# Editing a minibinder against a DUF2203 family protein

A tryptophan sits in a loop of the target, a bacterial DUF2203 family protein, at a site otherwise formed largely by helices. The binder is an 82-residue miniprotein. Nothing here is measured: all structures and effects on binding are computed.

Target: MPRDALRWTIETAHAMLPEIRTRTAAAVSAAVRTLSERAGAEDSEHAAIDARLRAEIGRWTREMEALGVEVKGLWLVDFDNGSGYFCWKWPEEHLGWYHGYEDGFSGRVPIQ

Starting binder: SEAEEILKRALKAYKKFKRRLAKAEKKKIISKGDQEVFIIGMDIIDNLLSSPEENEKLYDKAEKLLKILEKILDKIEFKELQ

The two are predicted to dock like this:
Amino acid sequence: MPRDALRWTIETAHAMLPEIRTRTAAAVSAAVRTLSERAGAEDSEHAAIDARLRAEIGRWTREMEALGVEVKGLWLVDFDNGSGYFCWKWPEEHLGWYHGYEDGFSGRVPIQ
Amino acid sequence: SEAEEILKRALKAYKKFKRRLAKAEKKKIISKGDQEVFIIGMDIIDNLLSSPEENEKLYDKAEKLLKILEKILDKIEFKELQ
Repeated sequence: MPRDALRWTIETAHAMLPEIRTRTAAAVSAAVRTLSERAGAEDSEHAAIDARLRAEIGRWTREMEALGVEVKGLWLVDFDNGSGYFCWKWPEEHLGWYHGYEDGFSGRVPIQ
Repeated sequence: SEAEEILKRALKAYKKFKRRLAKAEKKKIISKGDQEVFIIGMDIIDNLLSSPEENEKLYDKAEKLLKILEKILDKIEFKELQ
């Protein structure tokens, strides 16, 4: 059965990983700053701060999807290779995990 | 380290506490924002502690974030004792 056009090989996924890592680290740093600000804020300010946090996460999600990876959770992306997923979770340094379409993050195994 | 052990115990307690967190929001003990913030913060802590890198700065960041989240837990425990 033919697969959709955007399919990753281990080589193309590995090549993309530095950009994904950089953007995700920036998004996490922004989220942590927003959470710290919230802790020092009055309850009346929480709604606005919480909206900013959601927007920061939404931006990260759209950036990942624009790169062609599937966001499966914070801060977790999957690279569809046509028969399963190469799986990466911040702050992992390397792309080292794989799972089938039915197995999810908890069922992932080392690629090597 | 002592900080790492404290953080691991807190993460274990968080995983068991998710049902109480949702119940506390339904009872208006905490806001929906509090619930969302707690989940996001604990997810970041879990990621930091699952890193294969041994890095004191990562553990320090996780500990500071846990202190931020403990304010939400204090709301739950204070109200439930009344």

The binder's second helix initially supplies most contacts, with hydrophobic side chains flanked by salt bridges to target R38 and R54. Each variant edits the running best and is compared with it.

## 1. I44V

Predicted affinity with I44V is severely compromised. In the second helix, binder I44 packs against target V28, V32, W75 and W90, whereas valine only grazes V32, L35 and W75. Binder N47 also loses its hydrogen bonds. One carbon fewer apparently leaves this pocket underfilled.

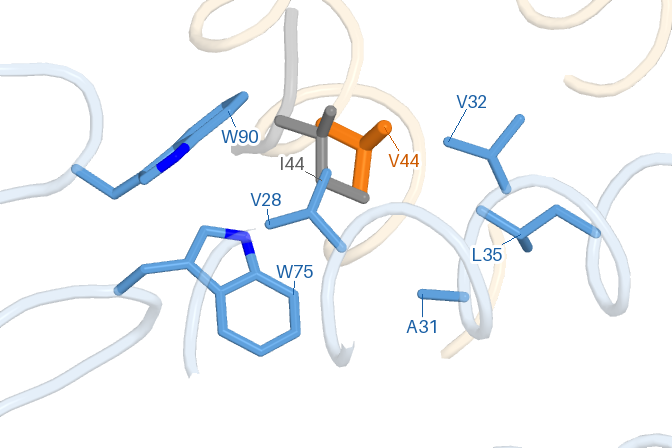
Binder I44V with target V28, V32, W75 and W90; the old side chain is gray, the new one orange and target residues blue. These views use one predicted model apiece and draw its polar contacts as dashes; the text goes by what most predictions agree on, which may be fewer bonds.

## 2. I40S

The modelled outcome for I40S is a large loss. One turn from I44, binder I40 rests on target L53 and I57. The variant has no reliable placement, plausibly because small, polar serine cannot cover these leucine and isoleucine side chains.

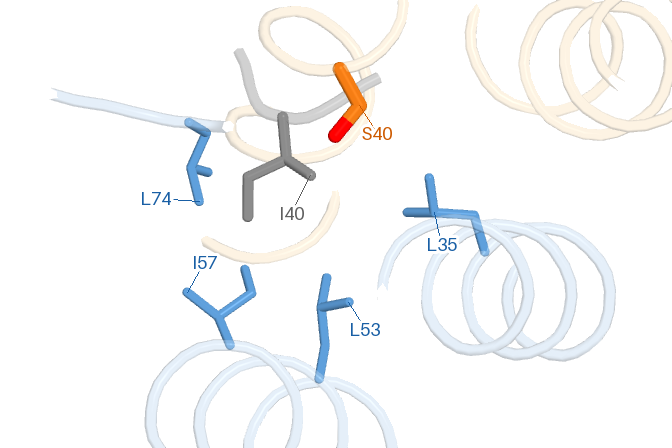
I40S overlaid on the earlier pose, with target L53 and I57.

## 3. S31I and N47G

With S31I and N47G, the binder is likely much tighter, and this variant becomes the running best. Loop residue S31 brushes target R38, while isoleucine makes no steady contact. Glycine gives up the hydrogen bonds of binder N47 to target K89 and W90. Binder D43 gains a salt bridge to target K89, and binder I72 meets target R38 and A39. This variant alone cannot apportion the credit.

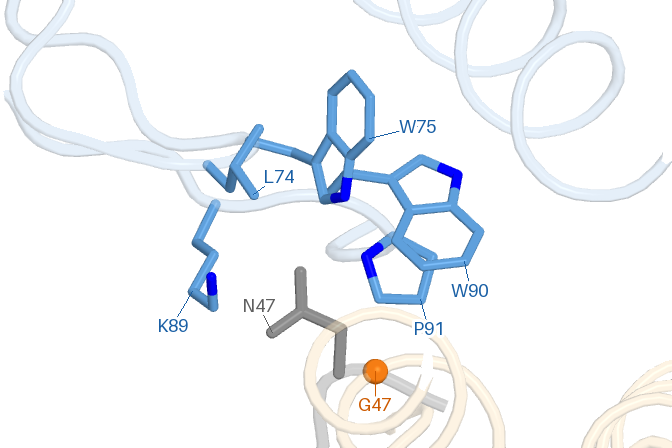
N47G with target K89, W90 and P91.

## 4. D34R and E53R

After D34R and E53R, predicted affinity is far lower. Binder D34, in the second helix, trades a salt bridge with target R38 for like-charge proximity. At binder loop position 53, arginine removes a similar conflict with target E93 but finds no steady partner. Repulsion at R38 is a plausible, unisolated cause.

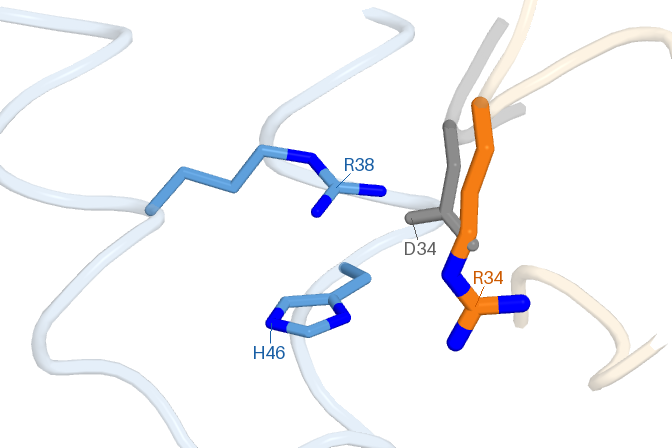
D34R with target R38 and H46.

## 5. G33Y

Computed affinity with G33Y is badly compromised. Binder G33, early in the second helix, lightly touches target R38 and D50. With tyrosine no dependable pose emerges, suggesting there is no room for a ring.

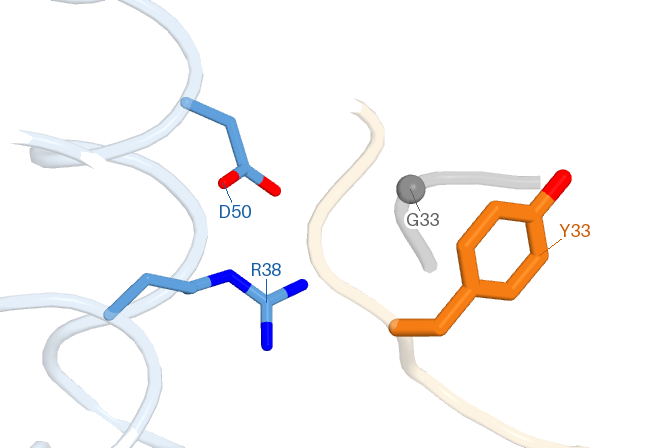
G33Y overlaid on the earlier pose, with target R38 and D50.

## 6. L48K and K71Y

The predicted result of L48K with K71Y is a heavy loss. Binder L48 lies against target W90, and binder K71, in the third helix, against target A39. The variant's placement is uncertain, and either the added charge or the added ring could be responsible.

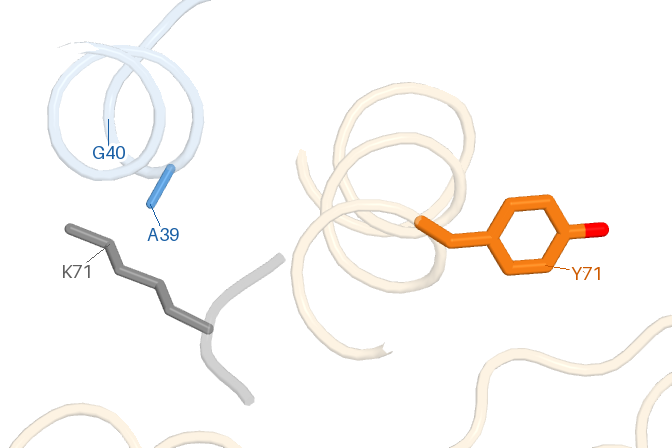
K71Y overlaid on the earlier pose, with target A39 and G40.

## 7. G33N

G33N likely makes the binder much looser. Asparagine reaches further than glycine, contacting target D50 and hydrogen-bonding to R54, but binder I72 and K75 lose contacts with target R38 and A39. Together with G33Y, this suggests that a side chain here disturbs the wider fit.

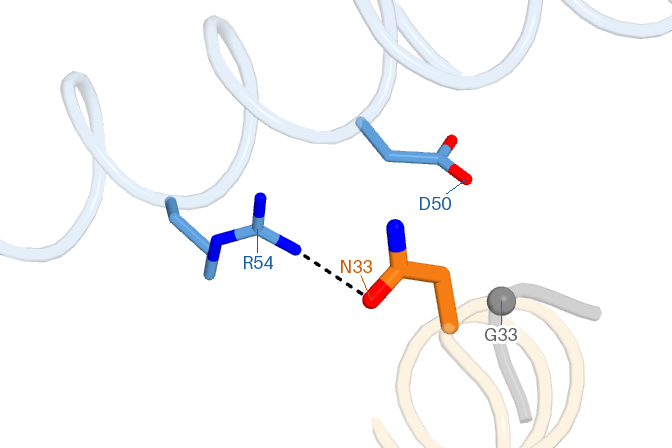
G33N with target D50 and R54.

## 8. I40T

After I40T, predicted affinity is about the same, and I40 stays. Isoleucine contacts target L53, I57 and L74 in the running best; threonine keeps only L53. Unlike serine, threonine shares isoleucine's branching near the backbone, which may preserve enough packing.

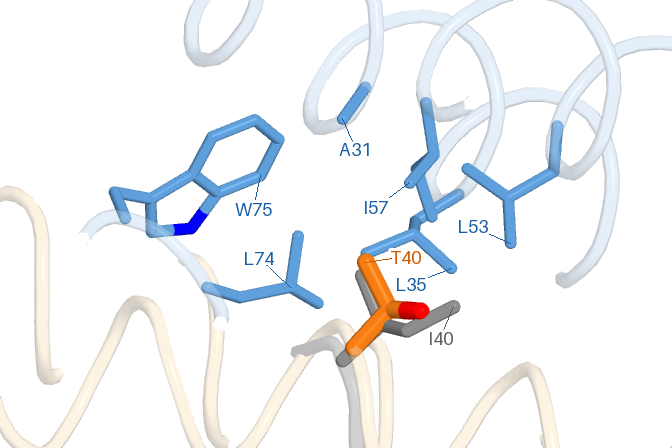
I40T with target L53, I57 and L74.

## 9. L48S and K75Q

Modelled affinity with L48S and K75Q is greatly compromised. The edits replace the leucine on target W90 and a third-helix lysine that hydrogen-bonds to the backbone of target A39 and A41. No trustworthy pose results, so the contacts cannot separate their effects.

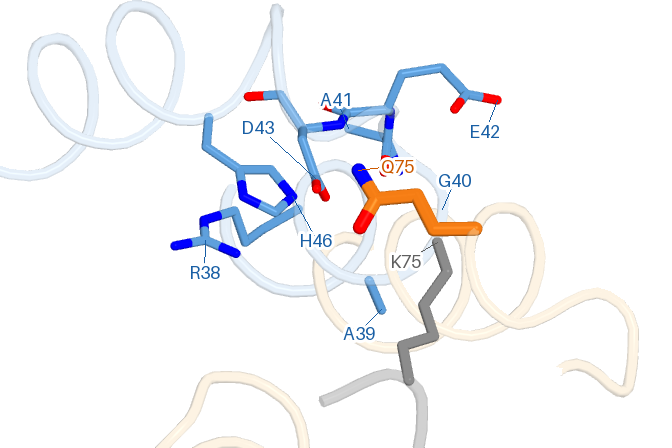
K75Q overlaid on the earlier pose, with target A39 and A41.

## 10. I40W

The predicted outcome for I40W is a loss. Tryptophan retains isoleucine's contacts with target L53, I57 and L74 and adds R54. The extra contact does not help, perhaps because a broad ring fits less well than a compact, branched side chain.

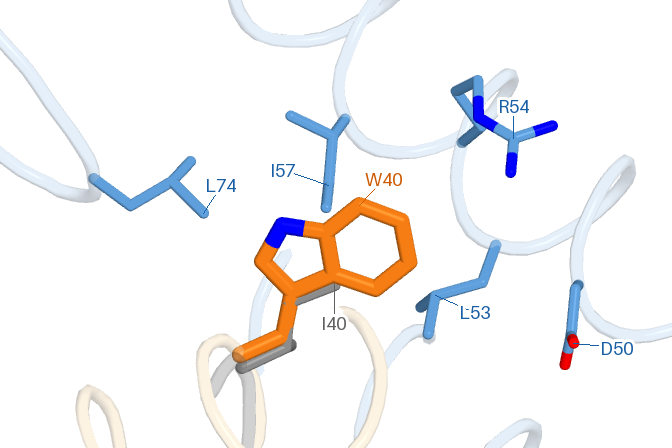
I40W with target L53, R54, I57 and L74.

## 11. I44Y

I44Y is expected to leave the binder far looser. Tyrosine keeps target V28, V32 and W90 but loses W75, and binder L48 comes off W90. With both valine and tyrosine faring poorly, the pocket appears closely matched to isoleucine.

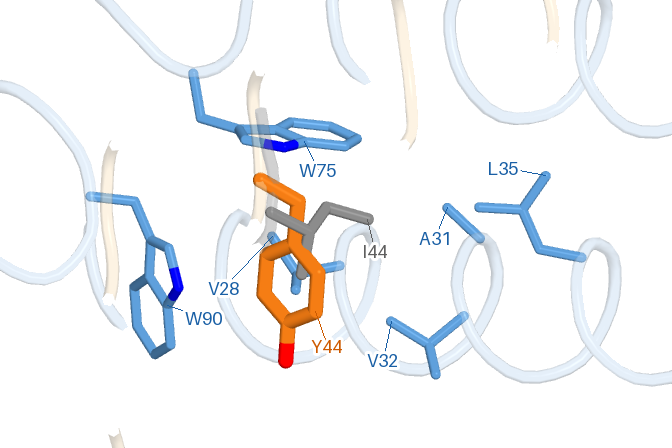
I44Y with target V28, V32, W75 and W90.

## 12. G47N

After G47N, predicted affinity is higher, and this variant becomes the running best. Glycine only skims target W90 and P91. The restored asparagine packs against K89 and W90 and hydrogen-bonds to K89 and the W90 backbone, apparently outweighing the lost salt bridge between binder D43 and target K89.

Only S31I now differs from the start, so the gain in variant 3 traces to that edit. Its contacts do not explain why.

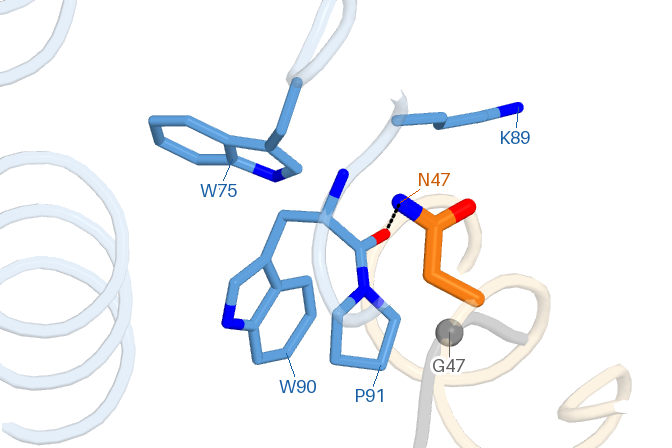
G47N with target K89, W90 and P91.

## 13. L48A

Computed affinity with L48A is essentially unaltered, and the edit is not kept. Alanine makes little of leucine's contact with target W90, but binder L58 now packs there, possibly compensating. Losing leucine's bulk is therefore unlikely by itself to explain variants 6 and 9.

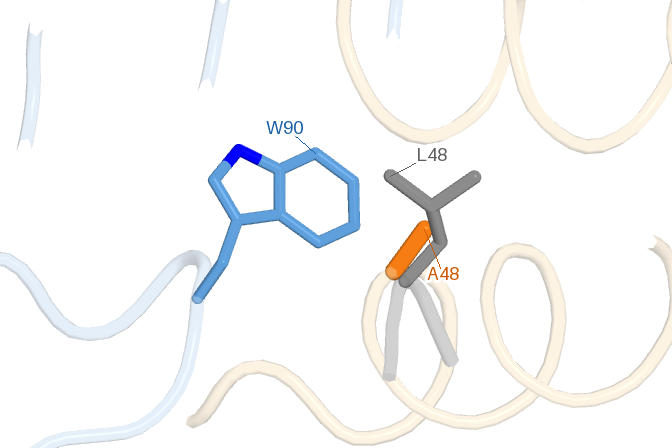
L48A with target W90.

## 14. K75R

The predicted outcome for K75R is a wash, so K75 remains. Arginine makes the same hydrogen bonds to the backbone of target A39 and A41, consistent with either long, positive donor serving here.

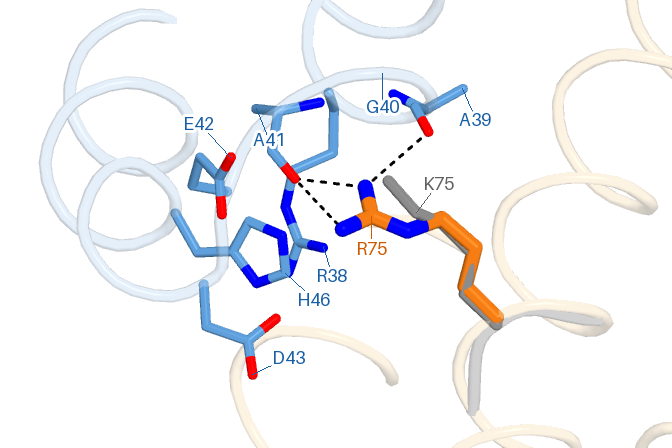
K75R with target A39 and A41.

## 15. S51A

With S51A, binding is likely on par with the running best, which stands. This loop serine has no steady target contact, and alanine just reaches target P91. The position seems peripheral.

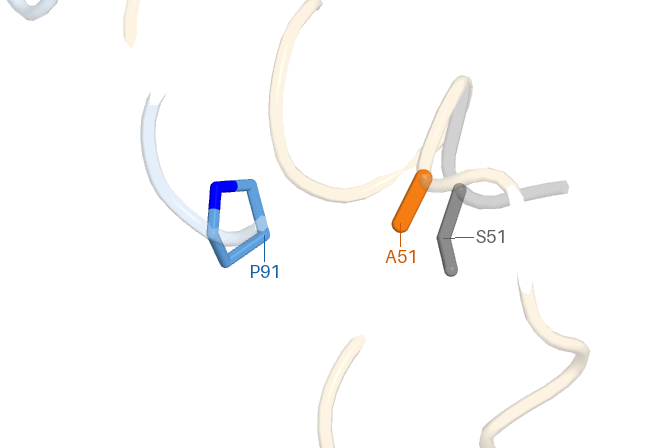
S51A with target P91.

## 16. D43Y

After D43Y, modelled affinity is much lower. Binder D43, in the second helix, hydrogen-bonds to target W75; tyrosine instead leans on target L74. Binder N47 loses its bond to target K89, and binder K71 and I72 each lose a contact. The ring seems to disrupt a polar network suited to a short acceptor.

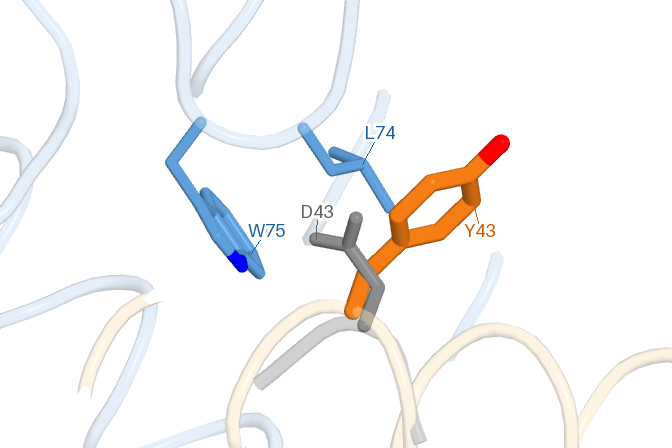
D43Y with target L74 and W75.

## 17. D43E and I44V

Predicted affinity with D43E and I44V is sharply compromised. The edits lengthen the hydrogen-bond partner of target W75 and shorten its pocket-filling neighbour, leaving no reliable pose. I44V was already costly alone, so the effect of glutamate is unresolved.

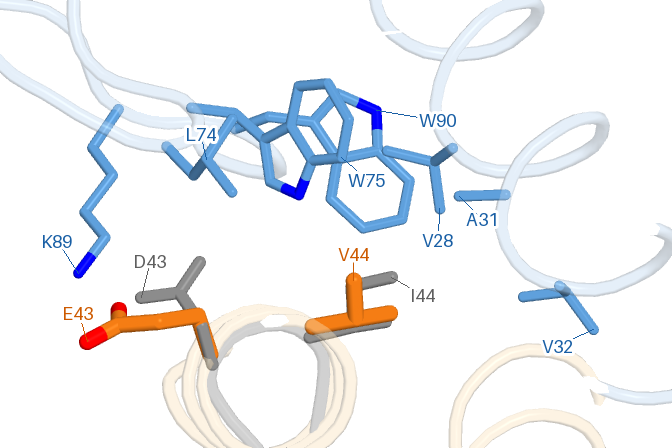
D43E and I44V with target V28, V32, W75 and W90.

## 18. I40F and L48F

The computed outcome for I40F with L48F is a large loss. Binder F40 keeps target L53 and I57 and adds L74, while binder F48 shifts from target W90 to V28. Binder I44 loses V28 and W90, and binder D43 its bond to W75. Together, the rings may unseat the helix.

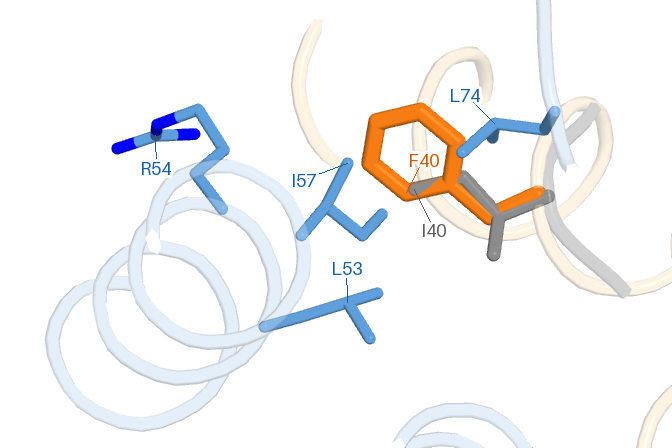
I40F with target L53, I57 and L74.

## 19. E53R and K71W

E53R with K71W likely makes the binder far looser. Arginine replaces the glutamate near target E93, and tryptophan the lysine on target A39. No convincing pose emerges. Both edits to binder K71 introduce rings and accompany large losses, but neither is isolated.

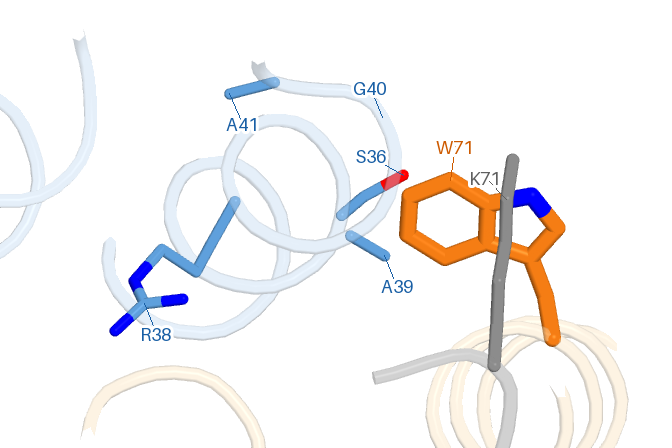
K71W overlaid on the earlier pose, with target A39 and G40.

## The overall best design

Variant 12, the starting binder with S31I alone, is the overall best. It has a confidently modelled interface and is predicted to bind far better than the start.

Final binder: SEAEEILKRALKAYKKFKRRLAKAEKKKIIIKGDQEVFIIGMDIIDNLLSSPEENEKLYDKAEKLLKILEKILDKIEFKELQ

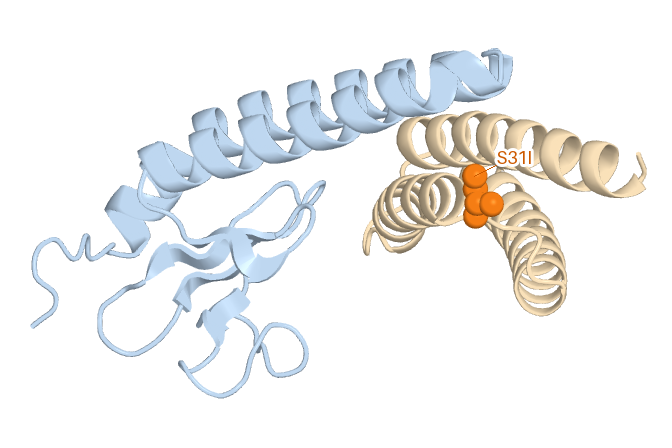
The final complex, with the target pale blue, the binder pale orange and the side chain that differs from the start as orange spheres.

## What this target wants from a binder

The predictions favor a helix with compact, branched side chains at its centre. Binder position 44 needs isoleucine among target V28, V32, W75 and W90. Position 40, facing target L53 and I57, suits isoleucine or threonine. Short polar residues complete the fit: binder D43 bonds to target W75, and binder N47 to target K89 and the W90 backbone.

At the edges, the predictions favor glycine at binder position 33, isoleucine at 31 despite its lack of steady contact, and lysine or arginine at 75. Binder D34 and E36 pair with target R38 and R54, though neither is tested alone. Positions 48 and 51 tolerate alanine.

The predictions argue against rings at binder positions 33, 40, 43 and 44, asparagine at 33, serine at 40 and valine at 44. Rings at 48 or 71 and a positive charge facing target R38 are also suspect, although they appear only in paired edits.